Substitutions in a nanobody against a hemerythrin domain protein

The target was a hemerythrin domain-containing protein from Pseudomonadota. Its site lay on helices, where acidic side chains bordered a hydrophobic patch.

Target sequence: MSQISQYMTQDHRACDERFASAEEAVSTQDWESAAVQFEGFQQAMERHLGMEEETLFPEFEQATGNTMGPTQMMRMEHEQMRDLIRQLAAALHAQDVDTYLGVSETLLIMMQQHNVKEEQILYPMTDQALGGTDVLDRMQQR

Starting nanobody, numbered sequentially like the target: DVQLQESGGGLVQAGGSLRLSCAASGSISSFRMMGWWRQAPGKEREFVARIRKSGSTLLADSVKGRFTISIDSAENTLALQMNRLKPEDTAVYYCFAYYKYFYWGQGTQVTVSS

Predicted structure:
């Protein structure tokens, strides 16, 4: 069953949309909208990463005994993405369009490579290992 | 909803060339960027090239100098010209387009024989 995969993949798409809204507001130099849209992206991303780091990854690791595999790589990539998000926040505060758009392209590419690994490899593994558990319900309640 | 369809893949000898095309169901001018990713058997999908609406291009280091990405607005297509192909270029090549989401095509196989 693919319920974890489906939910988390849909959440990736929702984060993508918020990312794009913030990027568009910056590109048109609508700084009031850019601040609102970026905050929305930041909150959605932290909710997504929190679901994985606080619930999905630990449950997967416990169920499989695998702590050296894909979840550790994903955690490392999460920290890289957070660093880029901090750089975006700084560029936004400085109203620096060129820096924001340069960093945002780097983050966009990293996010898509990261998301494909999760969608094609990790999430199907979590469906198999955690199907029938309350993990999905606990993630949805955050 | 955007549909992307790749074409132009095939079998080619090392050192040869191929030109991939990607047709889009919507106006290509509405995307902020388009590009190509590839996935070799047993490997992660990796970035190859992208072109922004402005015409600005970016290519992965592994293909710089050998691949060229372009848009044909009149034909509403994205192209990837691949020259001096190597066996390590063997992969399924996916077209992508970015607007609010990343849209992916179904892929076209490129096989480079030694």
């Amino acid at each position: 069953m693919s319920q974890i995969s489906q939910y988390m993949t849909q959440d990736h798409r929702a984060c993508d949309e918020r990312f794009a809204s913030a990027e568009e507001a910056v590109s048109t130099q609508d700084w009031e909208s850019a601040a609102v849209q970026f905050e929305g992206f930041q909150q959605a991303m932290e909710r997504h990463l929190g679901m994985e780091e606080e619930t999905l990854f630990p449950e997967f690791e416990q169920a499989t005994g695998n702590t050296m595999g894909p979840t550790q790589m994903m955690r490392m990539e999460h920290e890289q993405m957070r660093d880029l998000i901090r750089q975006l926040a700084a560029a936004l505060h400085a109203q620096d369009v060129d820096t924001y758009l340069g960093v945002s392209e780097t983050l966009l590419i990293m996010m898509q490579q990261h998301n494909v690994k999760e969608e094609q490899i990790l999430y199907p593994m979590t469906d198999q290992a955690l199907g029938g558990t309350d993990v999905l319900d606990r993630m949805q309640q955050r | 909803d955007v549909q992307l369809q790749e074409s132009g893949g095939g079998l080619v000898q090392a050192g040869g060339s191929l030109r991939l095309s990607c047709a889009a169901s919507g106006s290509i001018s509405s995307f902020r960027m388009m590009g190509w990713w590839r996935q070799a058997p047993g490997k992660e999908r990796e970035f190859v090239a992208r072109i922004r609406k402005s015409g600005s291009t970016l290519l992965a280091d592994s293909v710089k100098g050998r691949f060229t990405i372009s848009i044909d607005s009149a034909e509403n297509t994205l192209a990837l010209q691949m020259n001096r192909l190597k066996p390590e270029d063997t992969a399924v090549y996916y077209c992508f387009a970015y607007y609010k989401y990343f849209y992916w095509g179904q892929g076209t196989q490129v096989t480079v024989s030694s």

All structures were modelled, and all binding effects were predicted from them rather than measured.

The first mutant put lysine in place of the binder's Leu58 in CDR2 and tryptophan in place of Tyr98 in CDR3. Leu58 had no lasting contact, while Tyr98 hydrogen-bonded to target Glu23 and rested against Leu108. With both substitutions, the target was predicted to find the binder a far tighter partner, and this became the current lead. Trp98 spread across target Phe19, Ala20, Glu23 and Leu108, while Lys58 grazed target Glu105 and Ile109. The larger ring probably covered the hydrophobic patch better, although neither substitution was tested alone.

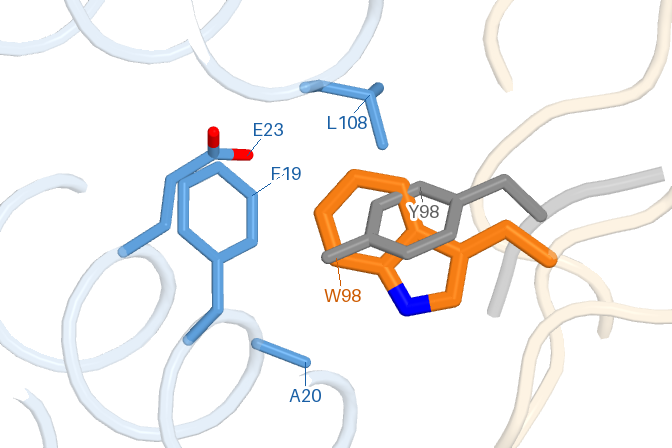
Tryptophan (orange) in place of binder Tyr98 (gray), with target Phe19, Ala20, Glu23 and Leu108 (blue). Only one of the repeated predictions is pictured each time, with dashes for its possible hydrogen bonds; the description keeps to bonds found in a majority of the models.

The next mutant put leucine in place of the binder's lightly engaged Lys58 and arginine in place of Trp98, which covered that patch. The predicted effect on binding was strongly detrimental. Arg98 formed a salt bridge with target Glu23 and met Ala20 and Leu108, but lost Phe19, suggesting that a charge pair could not replace a broad ring.

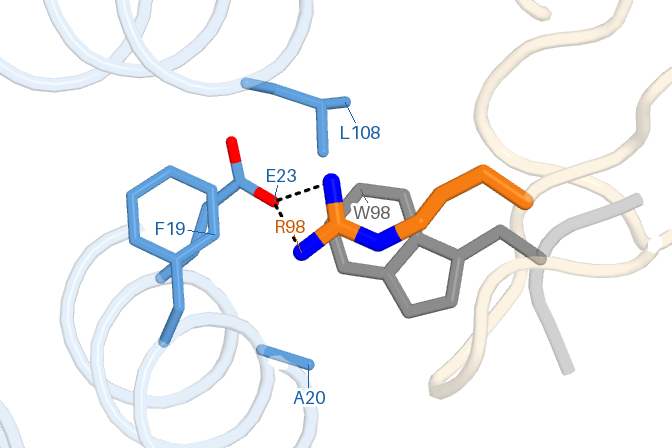
Arginine in place of binder Trp98, with target Phe19, Ala20, Glu23 and Leu108.

The current lead then received asparagine in place of Arg32 in CDR1, glutamate in place of Arg52 in CDR2 and phenylalanine in place of Tyr101 in CDR3. Arg32 had paired with target Glu23 and Glu24, Arg52 with target Glu23 and Glu105, and Tyr101 lay against target Glu17. The set seemed to diminish predicted affinity sharply. No reliable pose emerged, but removing two positive charges and adding a negative one plausibly clashed with this acidic surface.

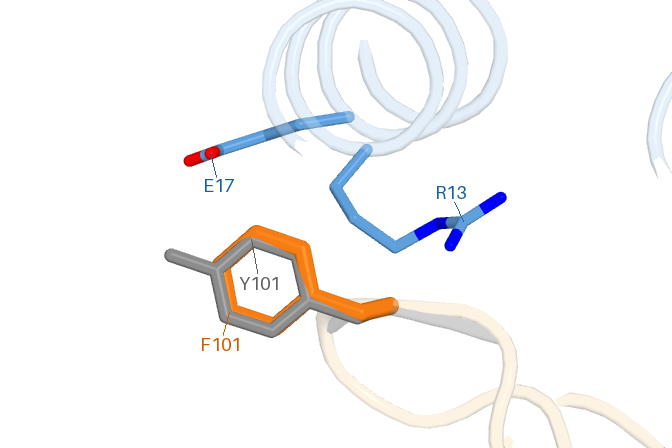
Phenylalanine in place of binder Tyr101, laid onto the current lead's pose, with target Arg13 and Glu17.

Another mutant carried arginine in place of both Lys53, a CDR2 residue without stable contacts, and Tyr101, the neighbor of target Glu17. The target was expected to find this a much tighter partner, and it became the current lead. Binder Arg101 kept the packing against Glu17 and added a salt bridge to it, while Arg53 remained unengaged. The new charge pair was the likeliest reason, though a contribution from Arg53 could not be excluded.

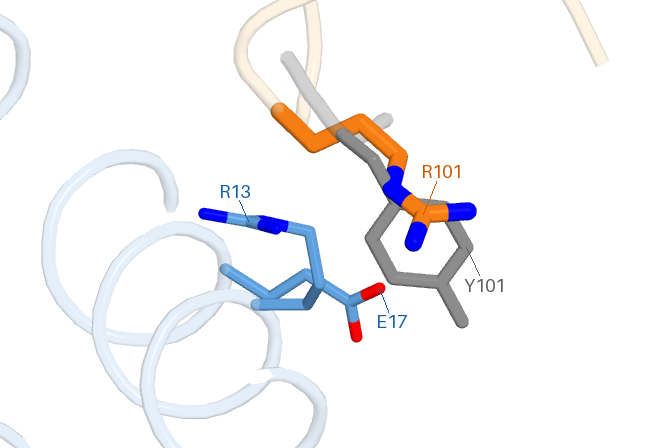
Arginine in place of binder Tyr101, with target Arg13 and Glu17.

Next came lysine in place of binder Trp98, on the hydrophobic patch, and leucine in place of Arg101, the partner of target Glu17. The computed effect on binding was highly detrimental. Lys98 paired with target Glu23 and kept Leu108 but gave up Phe19 and Ala20, and the leucine touched Glu17 without matching its charge. Both losses probably mattered.

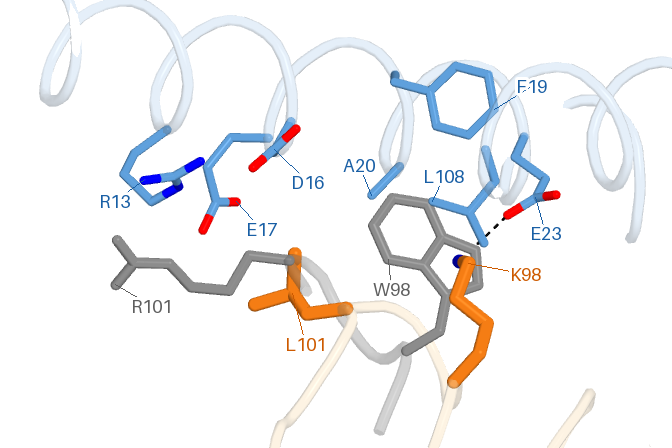
Lysine and leucine in place of binder Trp98 and Arg101, with target Arg13, Asp16, Glu17, Phe19, Ala20, Glu23 and Leu108.

Leucine in place of binder Arg32 was then combined with tyrosine in place of Phe102 in CDR3. Arg32 had salt-bridged target Glu23 and Glu24 and hydrogen-bonded to Ser27, while Phe102 sat against target Leu108 and Gln112. The pair seemed to diminish modelled affinity greatly. Leu32 only brushed the target, Tyr102 kept the old ring's contacts, and binder Trp98 lost its packing against Glu23. The cost could have come from the lost interactions or from accommodating the tyrosine's hydroxyl.

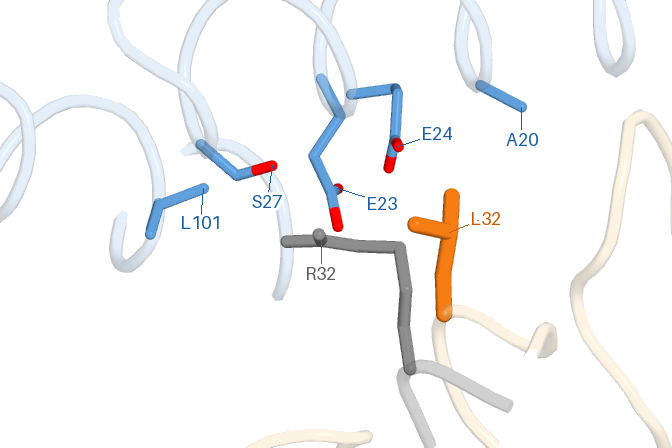
Leucine in place of binder Arg32, with target Ala20, Glu23, Glu24, Ser27 and Leu101.

The following mutant put lysine in place of Arg50 in CDR2 and asparagine in place of binder Arg101. These arginines had paired with target Glu105 and Glu17, respectively. The target was predicted to find it a far looser partner. Lys50 still held Glu105 and also reached target Glu23, which binder Arg32 released, while Asn101 merely skimmed target Arg13. Losing Glu17 was a likely cause, although the rearranged salt bridges may have contributed.

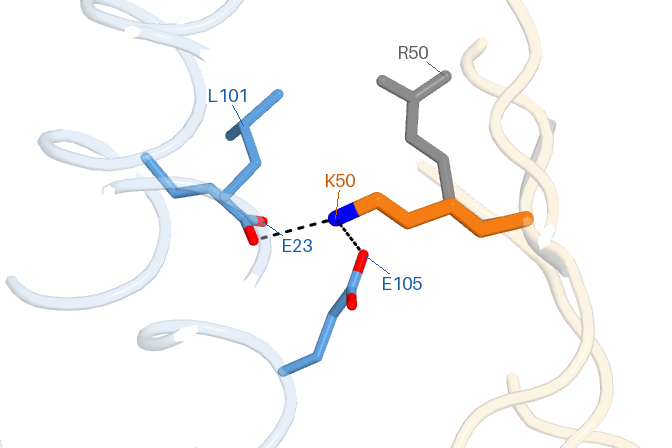
Lysine in place of binder Arg50, with the old binder laid onto the new pose beside target Glu23, Leu101 and Glu105.

Within CDR3, arginine went in place of Lys100, methionine in place of Arg101 and tyrosine in place of Phe102. Lys100 had grazed target Asp16, Glu17 and Ala20, Arg101 had paired with Glu17, and Phe102 had met target Leu108 and Gln112. The predicted effect on binding was very unfavorable. Arg100 stayed peripheral, Met101 lay against target Arg13 and Glu17, and Tyr102 added target Asp16. Extra packing apparently could not offset the missing charge, the added hydroxyl, or both.

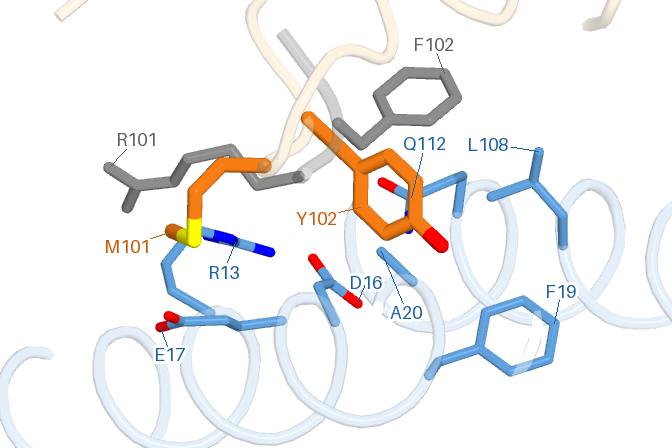
Methionine and tyrosine in place of binder Arg101 and Phe102, with target Arg13, Asp16, Glu17, Leu108 and Gln112.

Threonine in place of binder Lys58 came with phenylalanine in place of Arg101. In the current lead, the old residues formed salt bridges with target Glu105 and Glu17, respectively. The substitutions seemed to diminish computed affinity severely. The mutant could not be placed with confidence, so contacts offered no explanation, but two positive charges had again been removed opposite acidic residues.

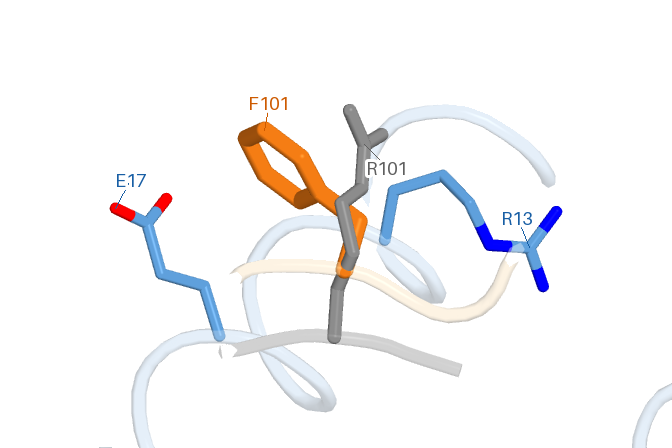
Phenylalanine in place of binder Arg101, with target Arg13 and Glu17.

The binder next took leucine in place of Arg32, aspartate in place of Ser54 in CDR2 and glycine in place of Tyr99 in CDR3. Only Arg32 had steady contacts, with target Glu23, Glu24 and Ser27. The target was expected to find this a tighter partner, and it became the current lead. Leu32 settled against Glu23 and Glu24, Gly99 brushed target Ala20, and Asp54 stayed unengaged. Binder Arg53 now paired with Glu24, and binder Arg52 hydrogen-bonded to the backbone of target Leu101. Since Leu32 had earlier appeared in a losing mutant, its value probably depended on its companions. Perhaps glycine let the loops settle while Arg53 took over a charge pair.

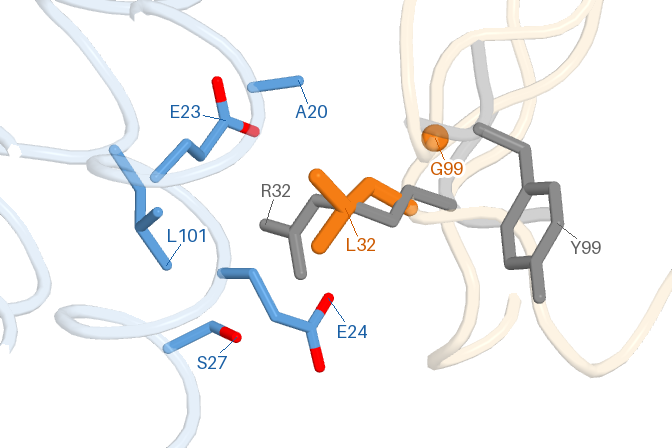
Leucine and glycine in place of binder Arg32 and Tyr99, with target Ala20, Glu23, Glu24, Ser27 and Leu101.

Histidine then went in place of binder Lys100, which lightly touched target Asp16, Glu17 and Ala20, and glutamine in place of binder Phe102, beside target Leu108 and Gln112. The modelled effect on binding was strongly detrimental. His100 met Glu17 and Gln102 kept the ring's neighbors, but binder Trp98 and Arg101 lost packing against target Glu23 and Glu17, respectively. A polar amide probably suited Leu108 less well than phenylalanine, and histidine may have displaced Arg101.

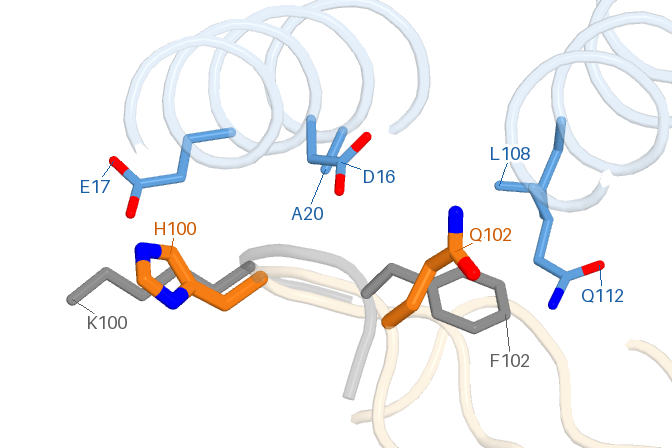
Histidine and glutamine in place of binder Lys100 and Phe102, with target Asp16, Glu17, Ala20, Leu108 and Gln112.

Another mutant put methionine in place of binder Leu32, leucine in place of Arg50 and glutamine in place of Arg53. Leu32 had rested on target Glu23 and Glu24, while the arginines paired with target Glu105 and Glu24, respectively. The trio seemed to diminish predicted affinity greatly. With no trustworthy pose, the loss of two charge pairs was only a plausible explanation.

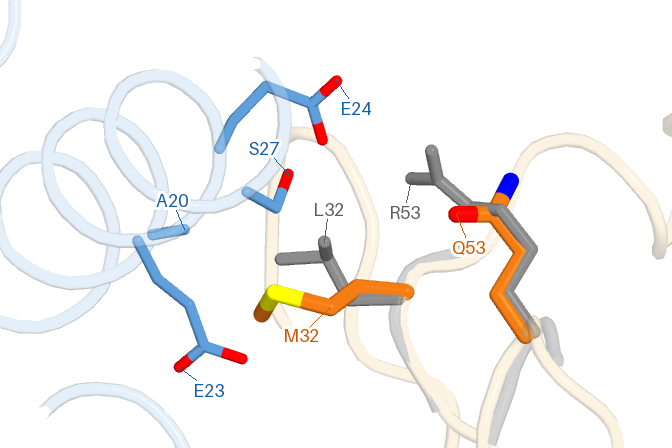
Methionine and glutamine in place of binder Leu32 and Arg53, laid onto the current lead's pose, with target Ala20, Glu23, Glu24 and Ser27.

Arginine in place of binder Trp98 was joined by methionine in place of Phe102. The tryptophan by now spanned target Asp16, Phe19, Ala20, Glu23 and Leu108, and the phenylalanine adjoined target Leu108 and Gln112. The target was predicted to find this a much looser partner. Arg98 salt-bridged Glu23 and kept most of the packing but lost Asp16, while Met102 retained both neighbors. Flexible chains apparently reached similar residues without fitting as well as flat rings.

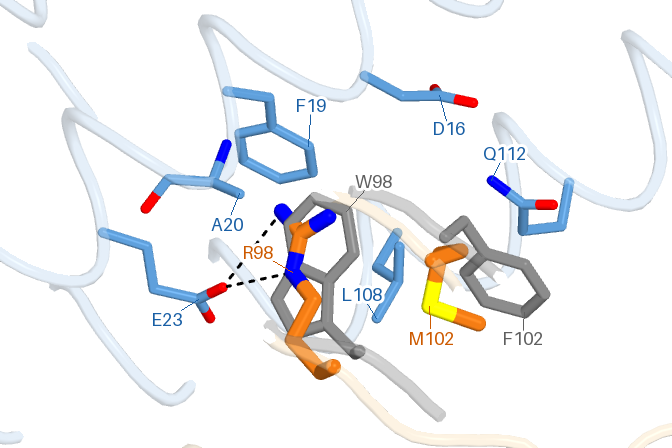
Arginine and methionine in place of binder Trp98 and Phe102, with target Asp16, Phe19, Ala20, Glu23, Leu108 and Gln112.

CDR3 also received tyrosine in place of Trp98, serine in place of Gly99 and tyrosine in place of Arg101. The old residues had respectively covered the patch, grazed target Ala20 and lain against target Glu17. The computed effect on binding was highly detrimental. The tyrosines hydrogen-bonded to target Glu23 and Glu17, and Ser99 still grazed Ala20, but Tyr98 packed only against target Leu108. Binder Leu32 lost its packing and Arg52 its backbone hydrogen bond. Reduced coverage probably accounted for part of the loss.

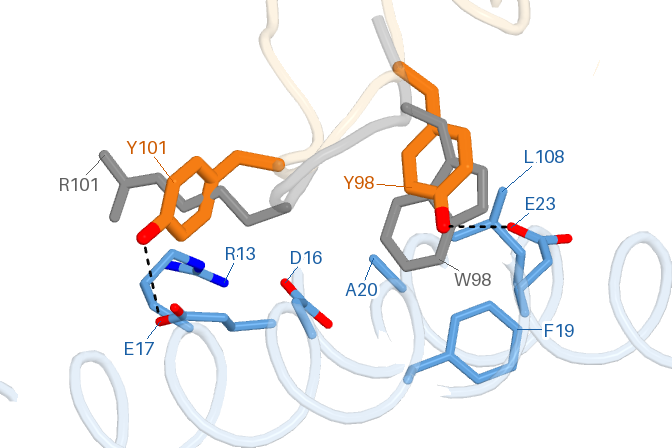
Tyrosines in place of binder Trp98 and Arg101, with target Arg13, Asp16, Glu17, Phe19, Ala20, Glu23 and Leu108.

Arginine went in place of binder Lys58, a partner of target Glu105, alongside leucine in place of binder Gly99, near target Ala20. The pair seemed to diminish predicted affinity sharply. Arg58 preserved the salt bridge, but Leu99 found no stable contact, and binder Leu32 and Arg52 lost the same interactions as with Ser99. That repetition suggested that a side chain at position 99 disturbed the neighboring loops, although no mutant isolated it.

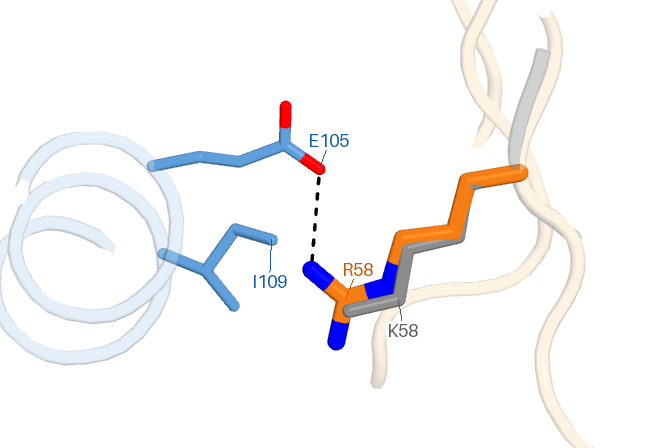
Arginine in place of binder Lys58, with target Glu105 and Ile109.

The best design was therefore the tenth mutant, carrying Leu32, Arg53, Asp54, Lys58, Trp98, Gly99 and Arg101. It had a confidently modelled interface and was predicted to bind far better than the start.

Final sequence: DVQLQESGGGLVQAGGSLRLSCAASGSISSFLMMGWWRQAPGKEREFVARIRRDGSTKLADSVKGRFTISIDSAENTLALQMNRLKPEDTAVYYCFAWGKRFYWGQGTQVTVSS

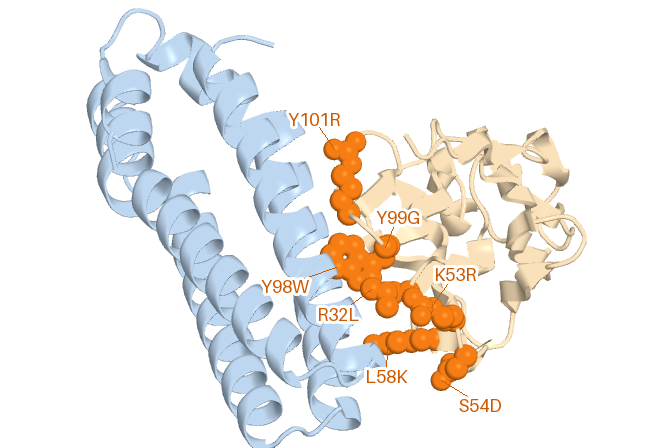
The final complex, with the target pale blue, the binder pale orange and side chains that differ from the start as orange spheres.

The predictions favored an aromatic center surrounded by positive charge. In the binder, this meant tryptophan at 98 across target Phe19, Ala20 and Leu108, and phenylalanine at 102 against target Leu108 and Gln112. Around them, binder Arg50, Arg52 and Lys58 faced target Glu105, Arg53 faced target Glu24, and Arg101 lay against target Glu17, though that salt bridge was absent from the final model. Glycine at 99 was favored together with Leu32 and Asp54. The unvaried framework residues Trp37, Gln39, Glu44, Arg45, Phe47 and Trp104 held the target helix from Ile109 to Gln120. Because substitutions came in groups, individual roles remained inferences, but the predictions argued against replacing either central ring, enlarging Gly99, or stripping positive charges from opposite the target's glutamates without another to take over.